# Minibinder edits against a Vulcanisaeta protein

The target was the water stress and hypersensitive response domain-containing protein from Vulcanisaeta.

Target sequence (possibly a single domain): MSGLAFKAVGIRYDYLHAERLQLIPQQTPITFNVNLVIGPNALVRGDVVEIPFSLAASSNPSLVNISIRGALVIQGDAKQIEDIAKSINSGKPPQFVQVMIGQYVFFEVNLLLKELGIPPAMPITPQPQQRQGEGIMYA

Starting binder: GIRAYVDDDDDGFYLRVDYDDDDDDEPRSFELYLDFDDDDDSGETNMQFDMVPVPKSEENEELFFQFMIAFLRFVYGDDFDEEAVRRIVDYLFN

Predicted starting complex, target first:
């Protein structure tokens, strides 16, 4: 049942914040932890649903903060729109909504990082902990 | 070559892009796992992941581009402007 055809899909950003908390005086490795929240309340207007979201990204070490809020806007068949809104309002956003918001904000985070002079960031694979040397001696 | 793998279920979304350069010295792979943590008390859905800046290089630009193409293809099939994505990625890496 692949009938997910929409008239329009887009994003509206209501708040964008990007901040370098201090100068980075030397090459410092940084990792961003990103938390994306979808919902809780979708707004339906006829054949349009607006799905609020917010994102917070912070670095370790604490040198950079990014915050984004906005809404994913979908226009389509009124029944589809109503079903999407019901899923959002019950805390179960359809997966395509989650992935659509994800790709929009992934680009936007990187546009903001570029404004701060930070190279593009990519998701990291969970890495197995590297074993430290085993310097246990009996003597 | 470039290969993309997508797996989705009720609790998450997984995307992996494998990149094997002509050199074959270090095949590279980038993974994204979005784990959706339902919270019925608040009505919110949370996704968490980590990101790291990568050095600007033609190889990393191509990896970034291919990761985004796989992401968009999952969402839109073939209904997106691949050249526009290339321009944005080029902007990010230059």
């Amino acid at each position: 049942m692949s009938g997910l055809a929409f008239k329009a899909v887009g994003i509206r950003y209501d708040y964008l914040h990007a901040e370098r908390l201090q100068l980075i005086p030397q090459q410092t490795p940084i990792t961003f932890n990103v938390n994306l929240v979808i919902g809780p309340n979708a707004l339906v207007r006829g054949d349009v649903v607006e799905i609020p979201f917010s994102l917070a990204a912070s670095s370790n070490p604490s040198l950079v903060n990014i915050s984004i809020r906005g809404a994913l806007v979908i226009q389509g068949d009124a029944k589809q729109i109503e079903d999407i809104a019901k899923s959002i309002n019950s805390g179960k956003p359809p997966q395509f909504v989650q992935v659509m918001i994800g790709q929009y904000v992934f680009f936007e985070v990187n546009l903001l990082l570029k404004e701060l002079g930070i190279p593009p960031a990519m998701p990291i694979t969970p890495q197995p902990q590297q074993r430290q040397g085993e310097g246990i001696m009996y003597a | 070559g470039i290969r993309a793998y997508v797996d989705d279920d009720d609790d998450g979304f997984y995307l992996r892009v494998d990149y094997d350069d002509d050199d074959d010295d270090e095949p590279r792979s980038f993974e994204l796992y979005l784990d959706f943590d339902d919270d019925d008390d608040s009505g919110e859905t949370n996704m968490q992941f980590d990101m790291v800046p990568v050095p600007k290089s033609e190889e990393n630009e191509e990896l970034f581009f291919q990761f985004m193409i796989a992401f968009l293809r999952f969402v839109y099939g073939d209904d997106f402007d691949e050249e526009a994505v290339r321009r944005i990625v080029d902007y990010l890496f230059n």

Nothing was measured in a lab; every structure and outcome came from computational prediction.

## 1. F13M and Y91E

In the starting binder, F13 on strand 2 rested on target V99, and Y91 in helix 2 lay against target L111 and K114. Predicted binding was weaker with F13M and Y91E, leaving the starting design as the incumbent. M13 still reached V99, while E91 kept a backbone hydrogen bond to K114 but lost the ring's packing. That loss could not be separated from the effect of replacing F13.

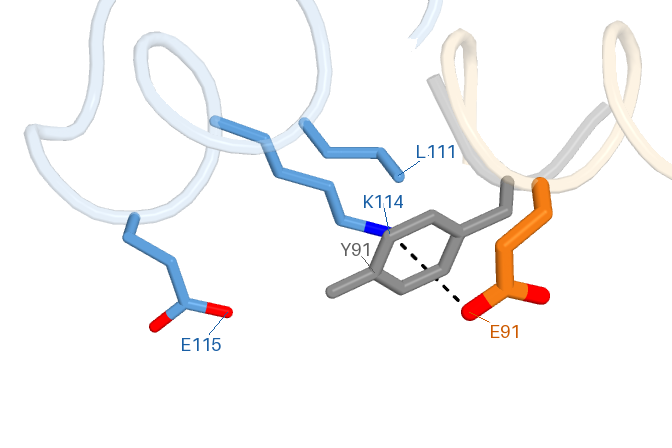
Y91E beside target L111, K114 and E115, with the old side chain gray, the new one orange and target residues blue. The close-ups each come from a single predicted structure, whose polar contacts are dashed; only those that persist from model to model count as bonds in the text.

## 2. M47L and P53T

Both edits fell on binder strand 4, where M47 touched target L36 and Q98, and P53 touched target I30, F32, I118 and P119. The pair was computed to be favorable and was carried forward. L47 stayed paired with L36, and T53 hydrogen-bonded to I30 through both backbone and side chain. Proline lacks a backbone NH, so its replacement probably extended the strand pairing, though neither edit was tested alone.

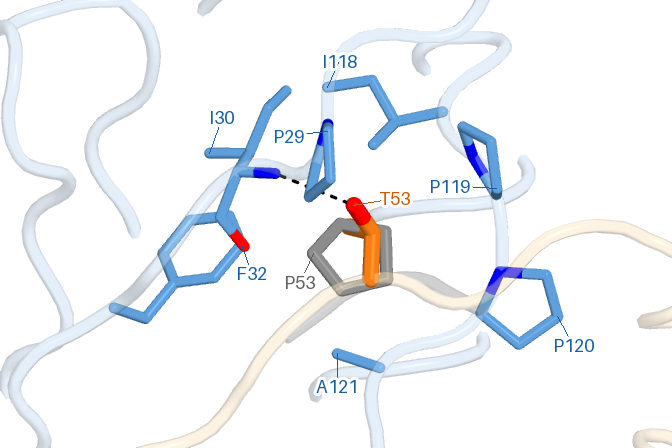
P53T among target I30, F32, I118 and P119.

## 3. F30Y and M68Y

Tyrosine replaced strand 3's F30, which met target M122 and I124, and helix 1's M68, which met target F106 and F107. Predicted binding was stronger, and this candidate became the incumbent. Both tyrosines kept those partners, and Y68 added packing and a hydrogen bond with target Q103. A ring tipped with a hydroxyl plausibly suited this aromatic patch and its polar edge, although Y30 may have contributed too.

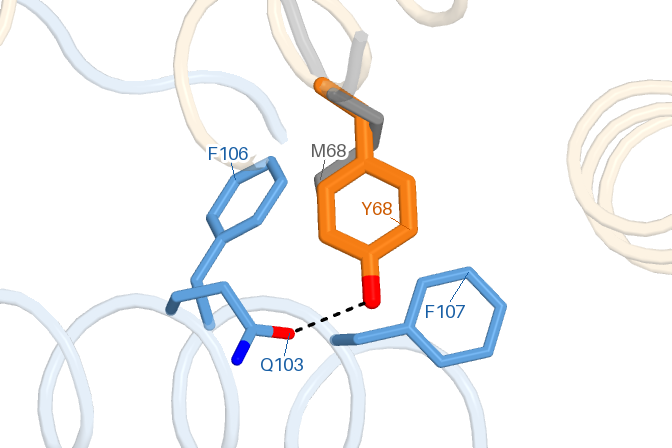
M68Y with target Q103, F106 and F107.

## 4. L32N and L72A

This candidate removed two binder leucines: L32 on strand 3, against target P123, and L72 in helix 1, against target Q103. It was computed to be strongly unfavorable and was dropped. N32 still met P123, but A72 hardly reached Q103, and binder E31 lost its backbone bonds to target P123 and I124. A polar residue at 32 may have unsettled the neighboring strand pairing, adding to the packing lost at 72.

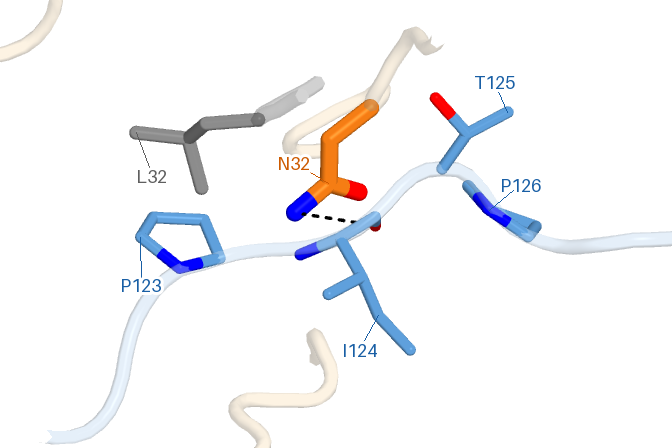
L32N beside target P123, I124, T125 and P126.

## 5. D50E and F74Q

On binder strand 4, D50 hydrogen-bonded to target N33 and contacted target I124 and P126; F74 in helix 1 leaned on target V99. D50E with F74Q left predicted binding about the same, so the incumbent stayed. E50 exchanged the N33 bond for contact with target T31, and Q74 still touched V99. Neither original side chain appeared essential, unless their effects offset each other.

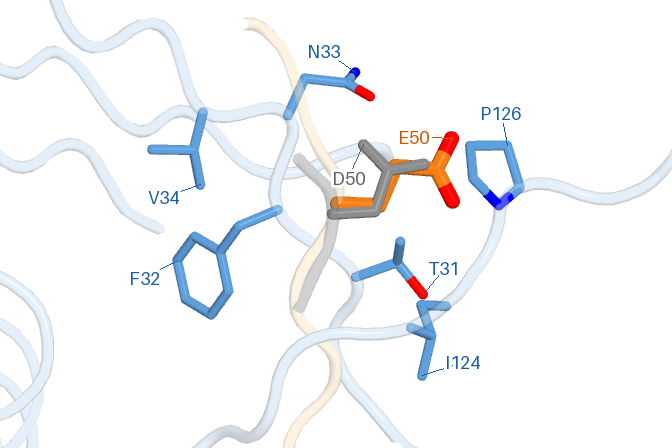
D50E near target T31, N33, I124 and P126.

## 6. Y30V and V75L

Y30V shrank the binder residue covering target M122 and I124, while V75L enlarged a helix 1 residue touching target V99 and M100. Predicted binding weakened, and neither edit was kept. V30 contacted target M122 and P123, L75 additionally reached target Q103, and binder E31 and D50 lost their backbone bonds to I124. The ring at 30 may have held that target segment in place, though L75 could also have been responsible.

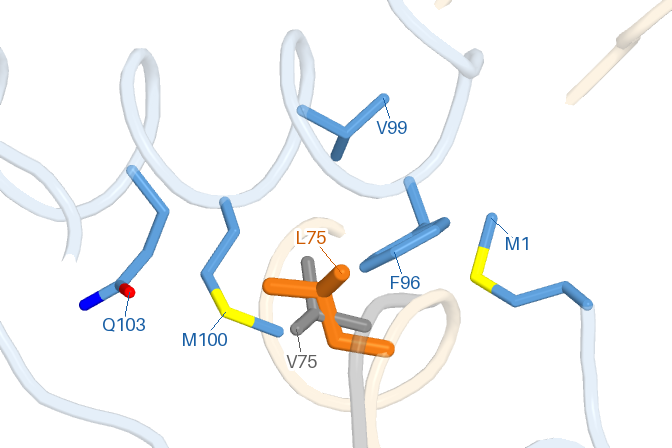
V75L with target V99, M100 and Q103.

## 7. F13S and V52A

Binder F13 had covered target V99, and V52 on strand 4 had paired with target M122 while touching target I124. Shortening them to serine and alanine was computed to be unfavorable; the incumbent stood. A52 retained both partners, whereas S13 left V99 and only grazed target Q95. Reduced hydrophobic burial was a possible cause, but it could not be assigned to either position.

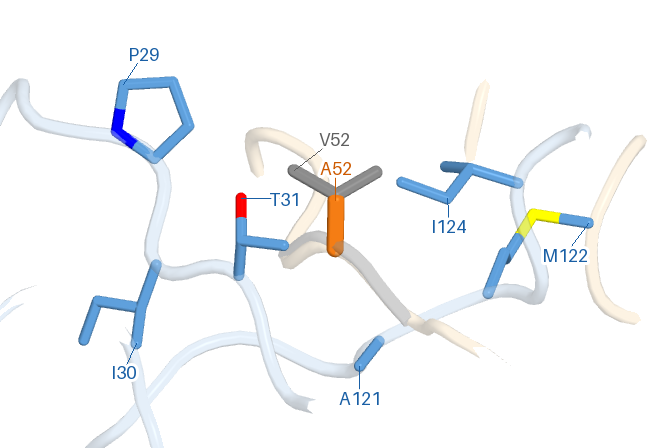
V52A near target T31, M122 and I124.

## 8. F13A and D50Y

Binder F13, on target V99, now became alanine, and D50, hydrogen-bonded to target N33, became tyrosine. Predicted binding was essentially unchanged, and the candidate was set aside. A13 had no lasting target contact, but binder L34 and F36 now reached V99. Y50 lay against N33 and kept the backbone bond to target I124. These contacts may have compensated for the missing phenylalanine.

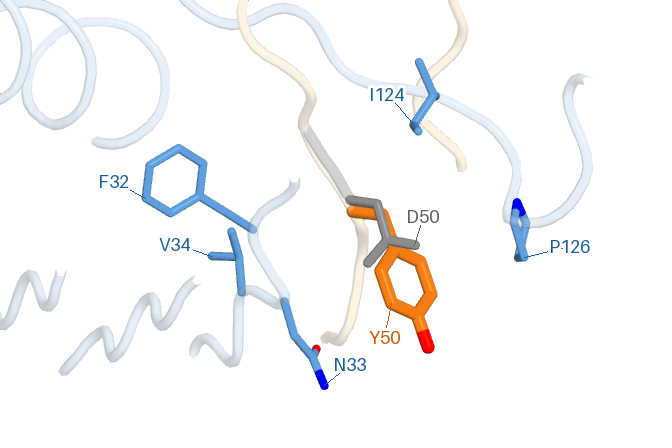
D50Y beside target N33, I124 and P126.

## 9. F13E and L92Y

F13E put a charge where the binder met target V99, and L92Y enlarged a helix 2 residue nestled among target F107, N110 and L111. The result was weaker predicted binding, so both were discarded. E13 left V99 and hydrogen-bonded to target Q95. Y92 traded packing against F107 for a bond to its backbone, and also reached target P120. The new polar contacts apparently did not repay the lost hydrophobic fit.

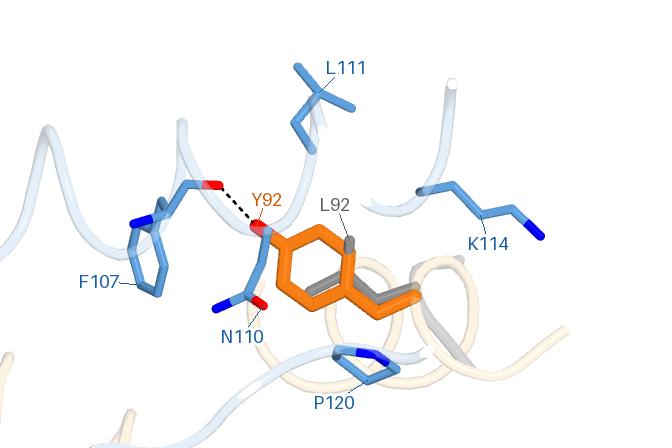
L92Y among target F107, N110, L111, K114 and P120.

## 10. Y91F and F93E

At the end of binder helix 2, Y91 lay on target L111 and K114, and F93 on target P120. With Y91F and F93E, predicted binding was much weaker, and the incumbent remained. F91 preserved the tyrosine's contacts. E93 still touched P120, but binder K56 no longer did. Replacing an aromatic ring with a carboxylate against nonpolar proline seemed the likelier cause, although it was not isolated.

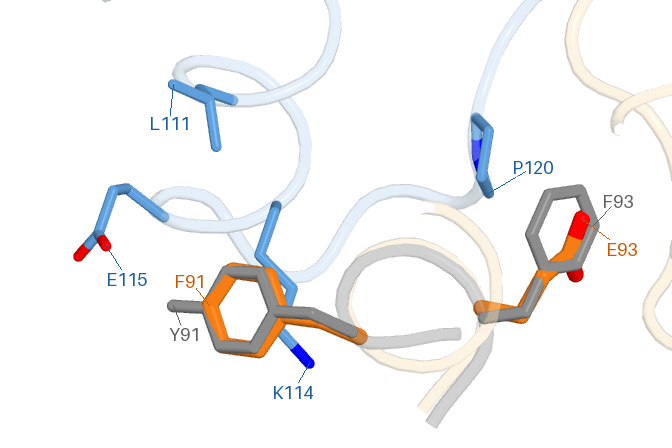
Y91F and F93E with target L111, K114, E115 and P120.

## 11. E31A and F71W

E31 on binder strand 3 paired with the backbone of target P123 and I124 and hydrogen-bonded to target T125. In helix 1, F71 sat among target V99, G102, Q103 and F106. E31A with F71W was computed to be favorable, giving a new incumbent. A31 extended the backbone pairing to T125, while W71 hydrogen-bonded to the backbone of V99. The missing side chain at G102 probably left room for the indole; either edit could have supplied the gain.

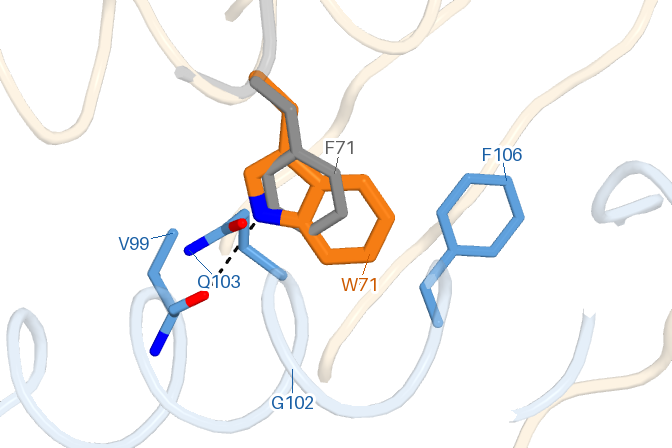
F71W against target V99, G102, Q103 and F106.

## 12. L34F and F49L

Binder L34 on strand 3 only brushed target Q98 and V99, while F49 on strand 4 paired and packed with target V34. Swapping their residue types weakened predicted binding, and the swap was not kept. F34 settled against Q98 and V99, and L49 held V34 while adding target P123. Binder F36 lost V99, but the contacts offered no clear explanation.

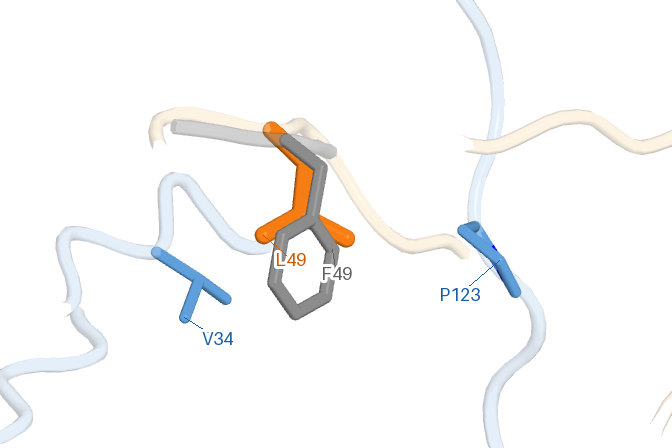
F49L with target V34 and P123.

## 13. D38S and F67P

D38S changed a binder loop residue that skimmed target G91, and F67P changed a helix 1 residue lodged against target F106, M122 and P123. Computed to be highly unfavorable, the candidate was rejected. Neither new residue held a target contact, and binder A31 lost its backbone bonds to target P123 and I124. Proline was the likelier cause, since it removed a bridging ring and tends to distort helices.

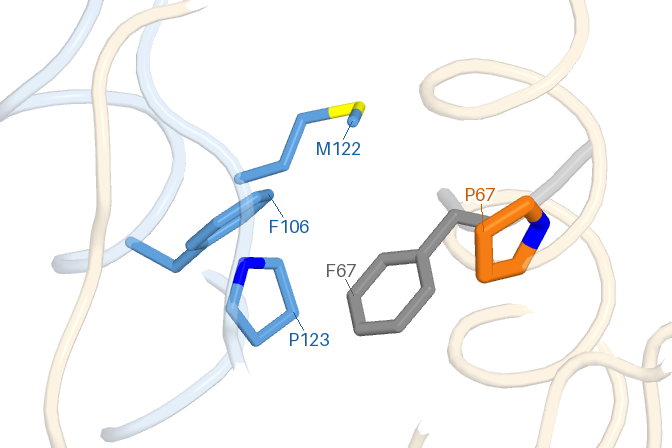
F67P beside target F106, M122 and P123.

## 14. F36L and I88R

Binder loop residue F36 touched target Q95, Q98 and V99, and I88 in helix 2 touched target F107. Predicted binding hardly moved with F36L and I88R, and the incumbent was retained. L36 kept the glutamines but not V99. R88 still lay against F107, perhaps using the nonpolar stem of its side chain in place of isoleucine.

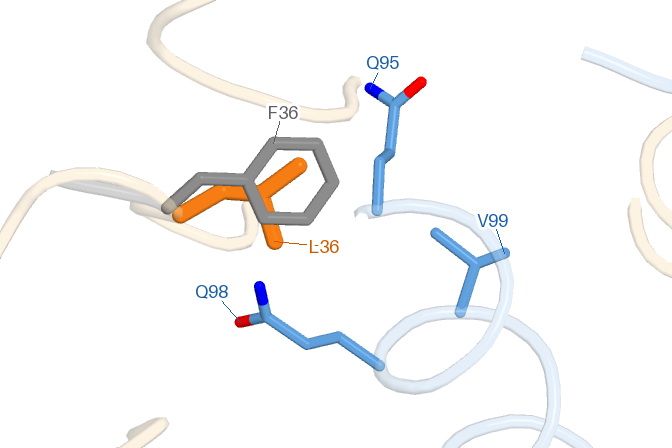
F36L near target Q95, Q98 and V99.

## 15. Q48N and L63V

These edits shortened Q48 on binder strand 4, which rested on target N35, and L63 in helix 1, which scarcely reached target M122. They were computed to be about neutral and were not adopted. N48 made only glancing contact with target N33, V34 and N35, while V63 sat against M122. The packing changes may have been minor or may have canceled.

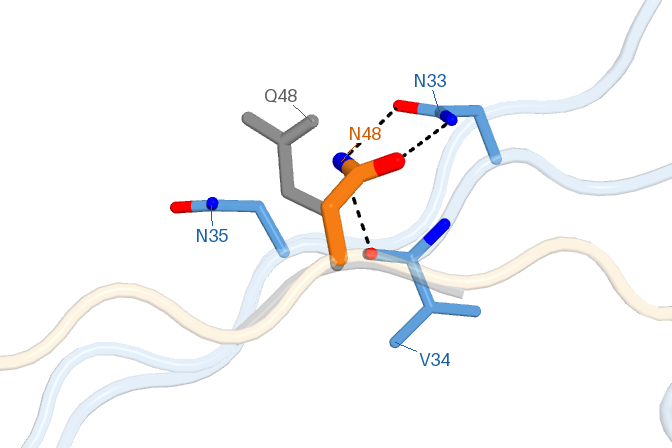
Q48N alongside target N33, V34 and N35.

## 16. F36K and G43A

Both edits lay in a binder loop, where F36 covered target Q95, Q98 and V99, and G43 lightly touched target I38, P40, I88 and G91. Predicted binding stayed level, so the incumbent did not change. K36 made no persistent contact, A43 just brushed G91, and binder D40 gained a salt bridge to target K92. The loop seemed adaptable enough to do without its ring.

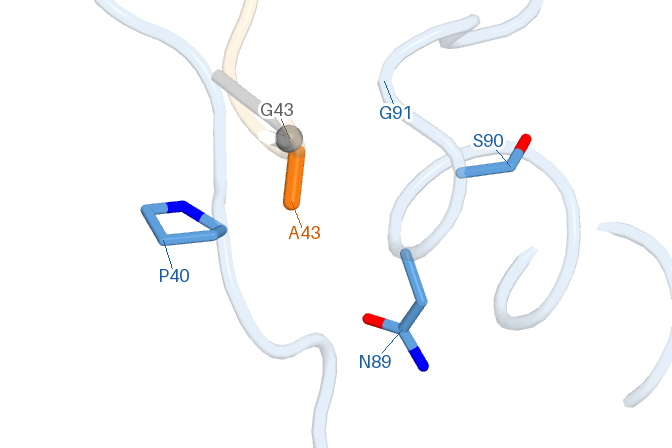
G43A near target P40, N89, S90 and G91.

## 17. P27N and Y91E

P27N altered a binder loop residue with no regular target partner, and Y91E again removed the ring lying on target L111 and K114. The computed effect was roughly neutral, and neither was carried forward. N27 remained off the interface, and E91 kept only its backbone bond to K114. The ring therefore looked dispensable here, suggesting that F13M or the different background accounted for candidate 1.

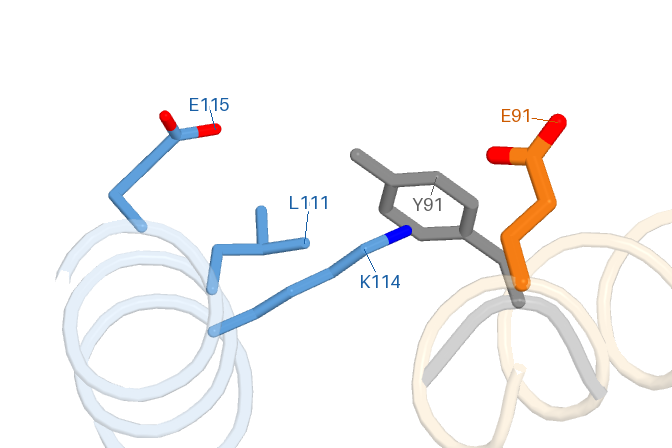
Y91E with target L111, K114 and E115.

## 18. D25S and V89W

Binder D25 sat in a loop without a stable target contact, and V89 in helix 2 just reached target F107. D25S with V89W gave weaker predicted binding and was dropped. W89 lay against F107, but binder F64 lost that residue and binder K56 lost target P120. The bulky indole may have displaced existing packing, though an effect of D25S was not excluded.

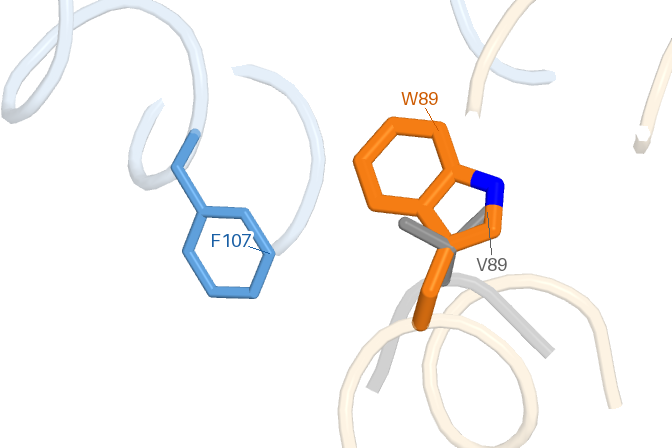
V89W beside target F107.

## The final design and what the predictions favored

Candidate 11 was the best design overall. It carried M47L, P53T, F30Y, M68Y, E31A and F71W, and its predicted binding was much stronger than the starting binder's, with a confidently modelled interface.

Final sequence: GIRAYVDDDDDGFYLRVDYDDDDDDEPRSYALYLDFDDDDDSGETNLQFDMVTVPKSEENEELFFQFYIAWLRFVYGDDFDEEAVRRIVDYLFN

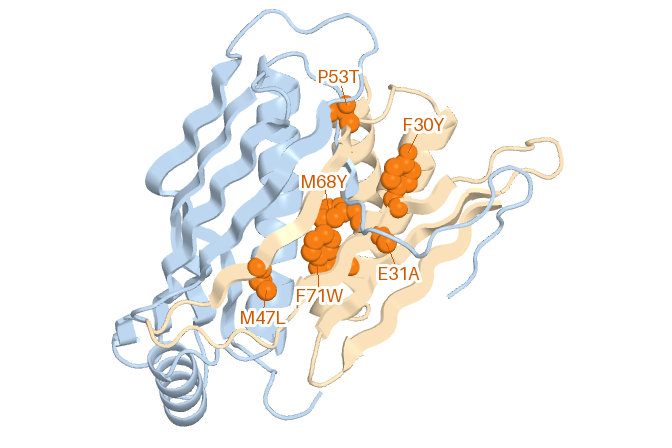
The final complex, with the target pale blue, the binder pale orange and side chains that differ from the start as orange spheres.

The predictions favored backbone pairing along two target segments. Binder positions 45 to 53 ran against target I30 to I38, while binder 31, 50, 52 and 54 bonded to the stretch from target P120 to T125. Threonine at 53 and alanine at 31 each accompanied longer pairing, though every gain came from two edits together.

They also favored large hydrophobic side chains beside those strands. Binder M51, F64 and F67 bridged target F106 and M122, while binder Y30, L32 and F93 covered target M122, P123 and P120, respectively. Against the target helix, the preferred design combined rings able to hydrogen-bond, binder Y68 and W71, with aliphatic L72, V75 and L92. Binder positions 36, 48, 50, 74, 88 and 91 tolerated substitution in at least one pairing.

The changes to avoid, judging from the pairs with the largest predicted losses, were proline at binder 67, a negative charge at 93, and polar or small replacements for the leucines at 32 and 72. Extra bulk at 75, 89 or 92 also appeared only in unfavorable candidates, where new contacts came with the loss of existing packing or backbone bonds.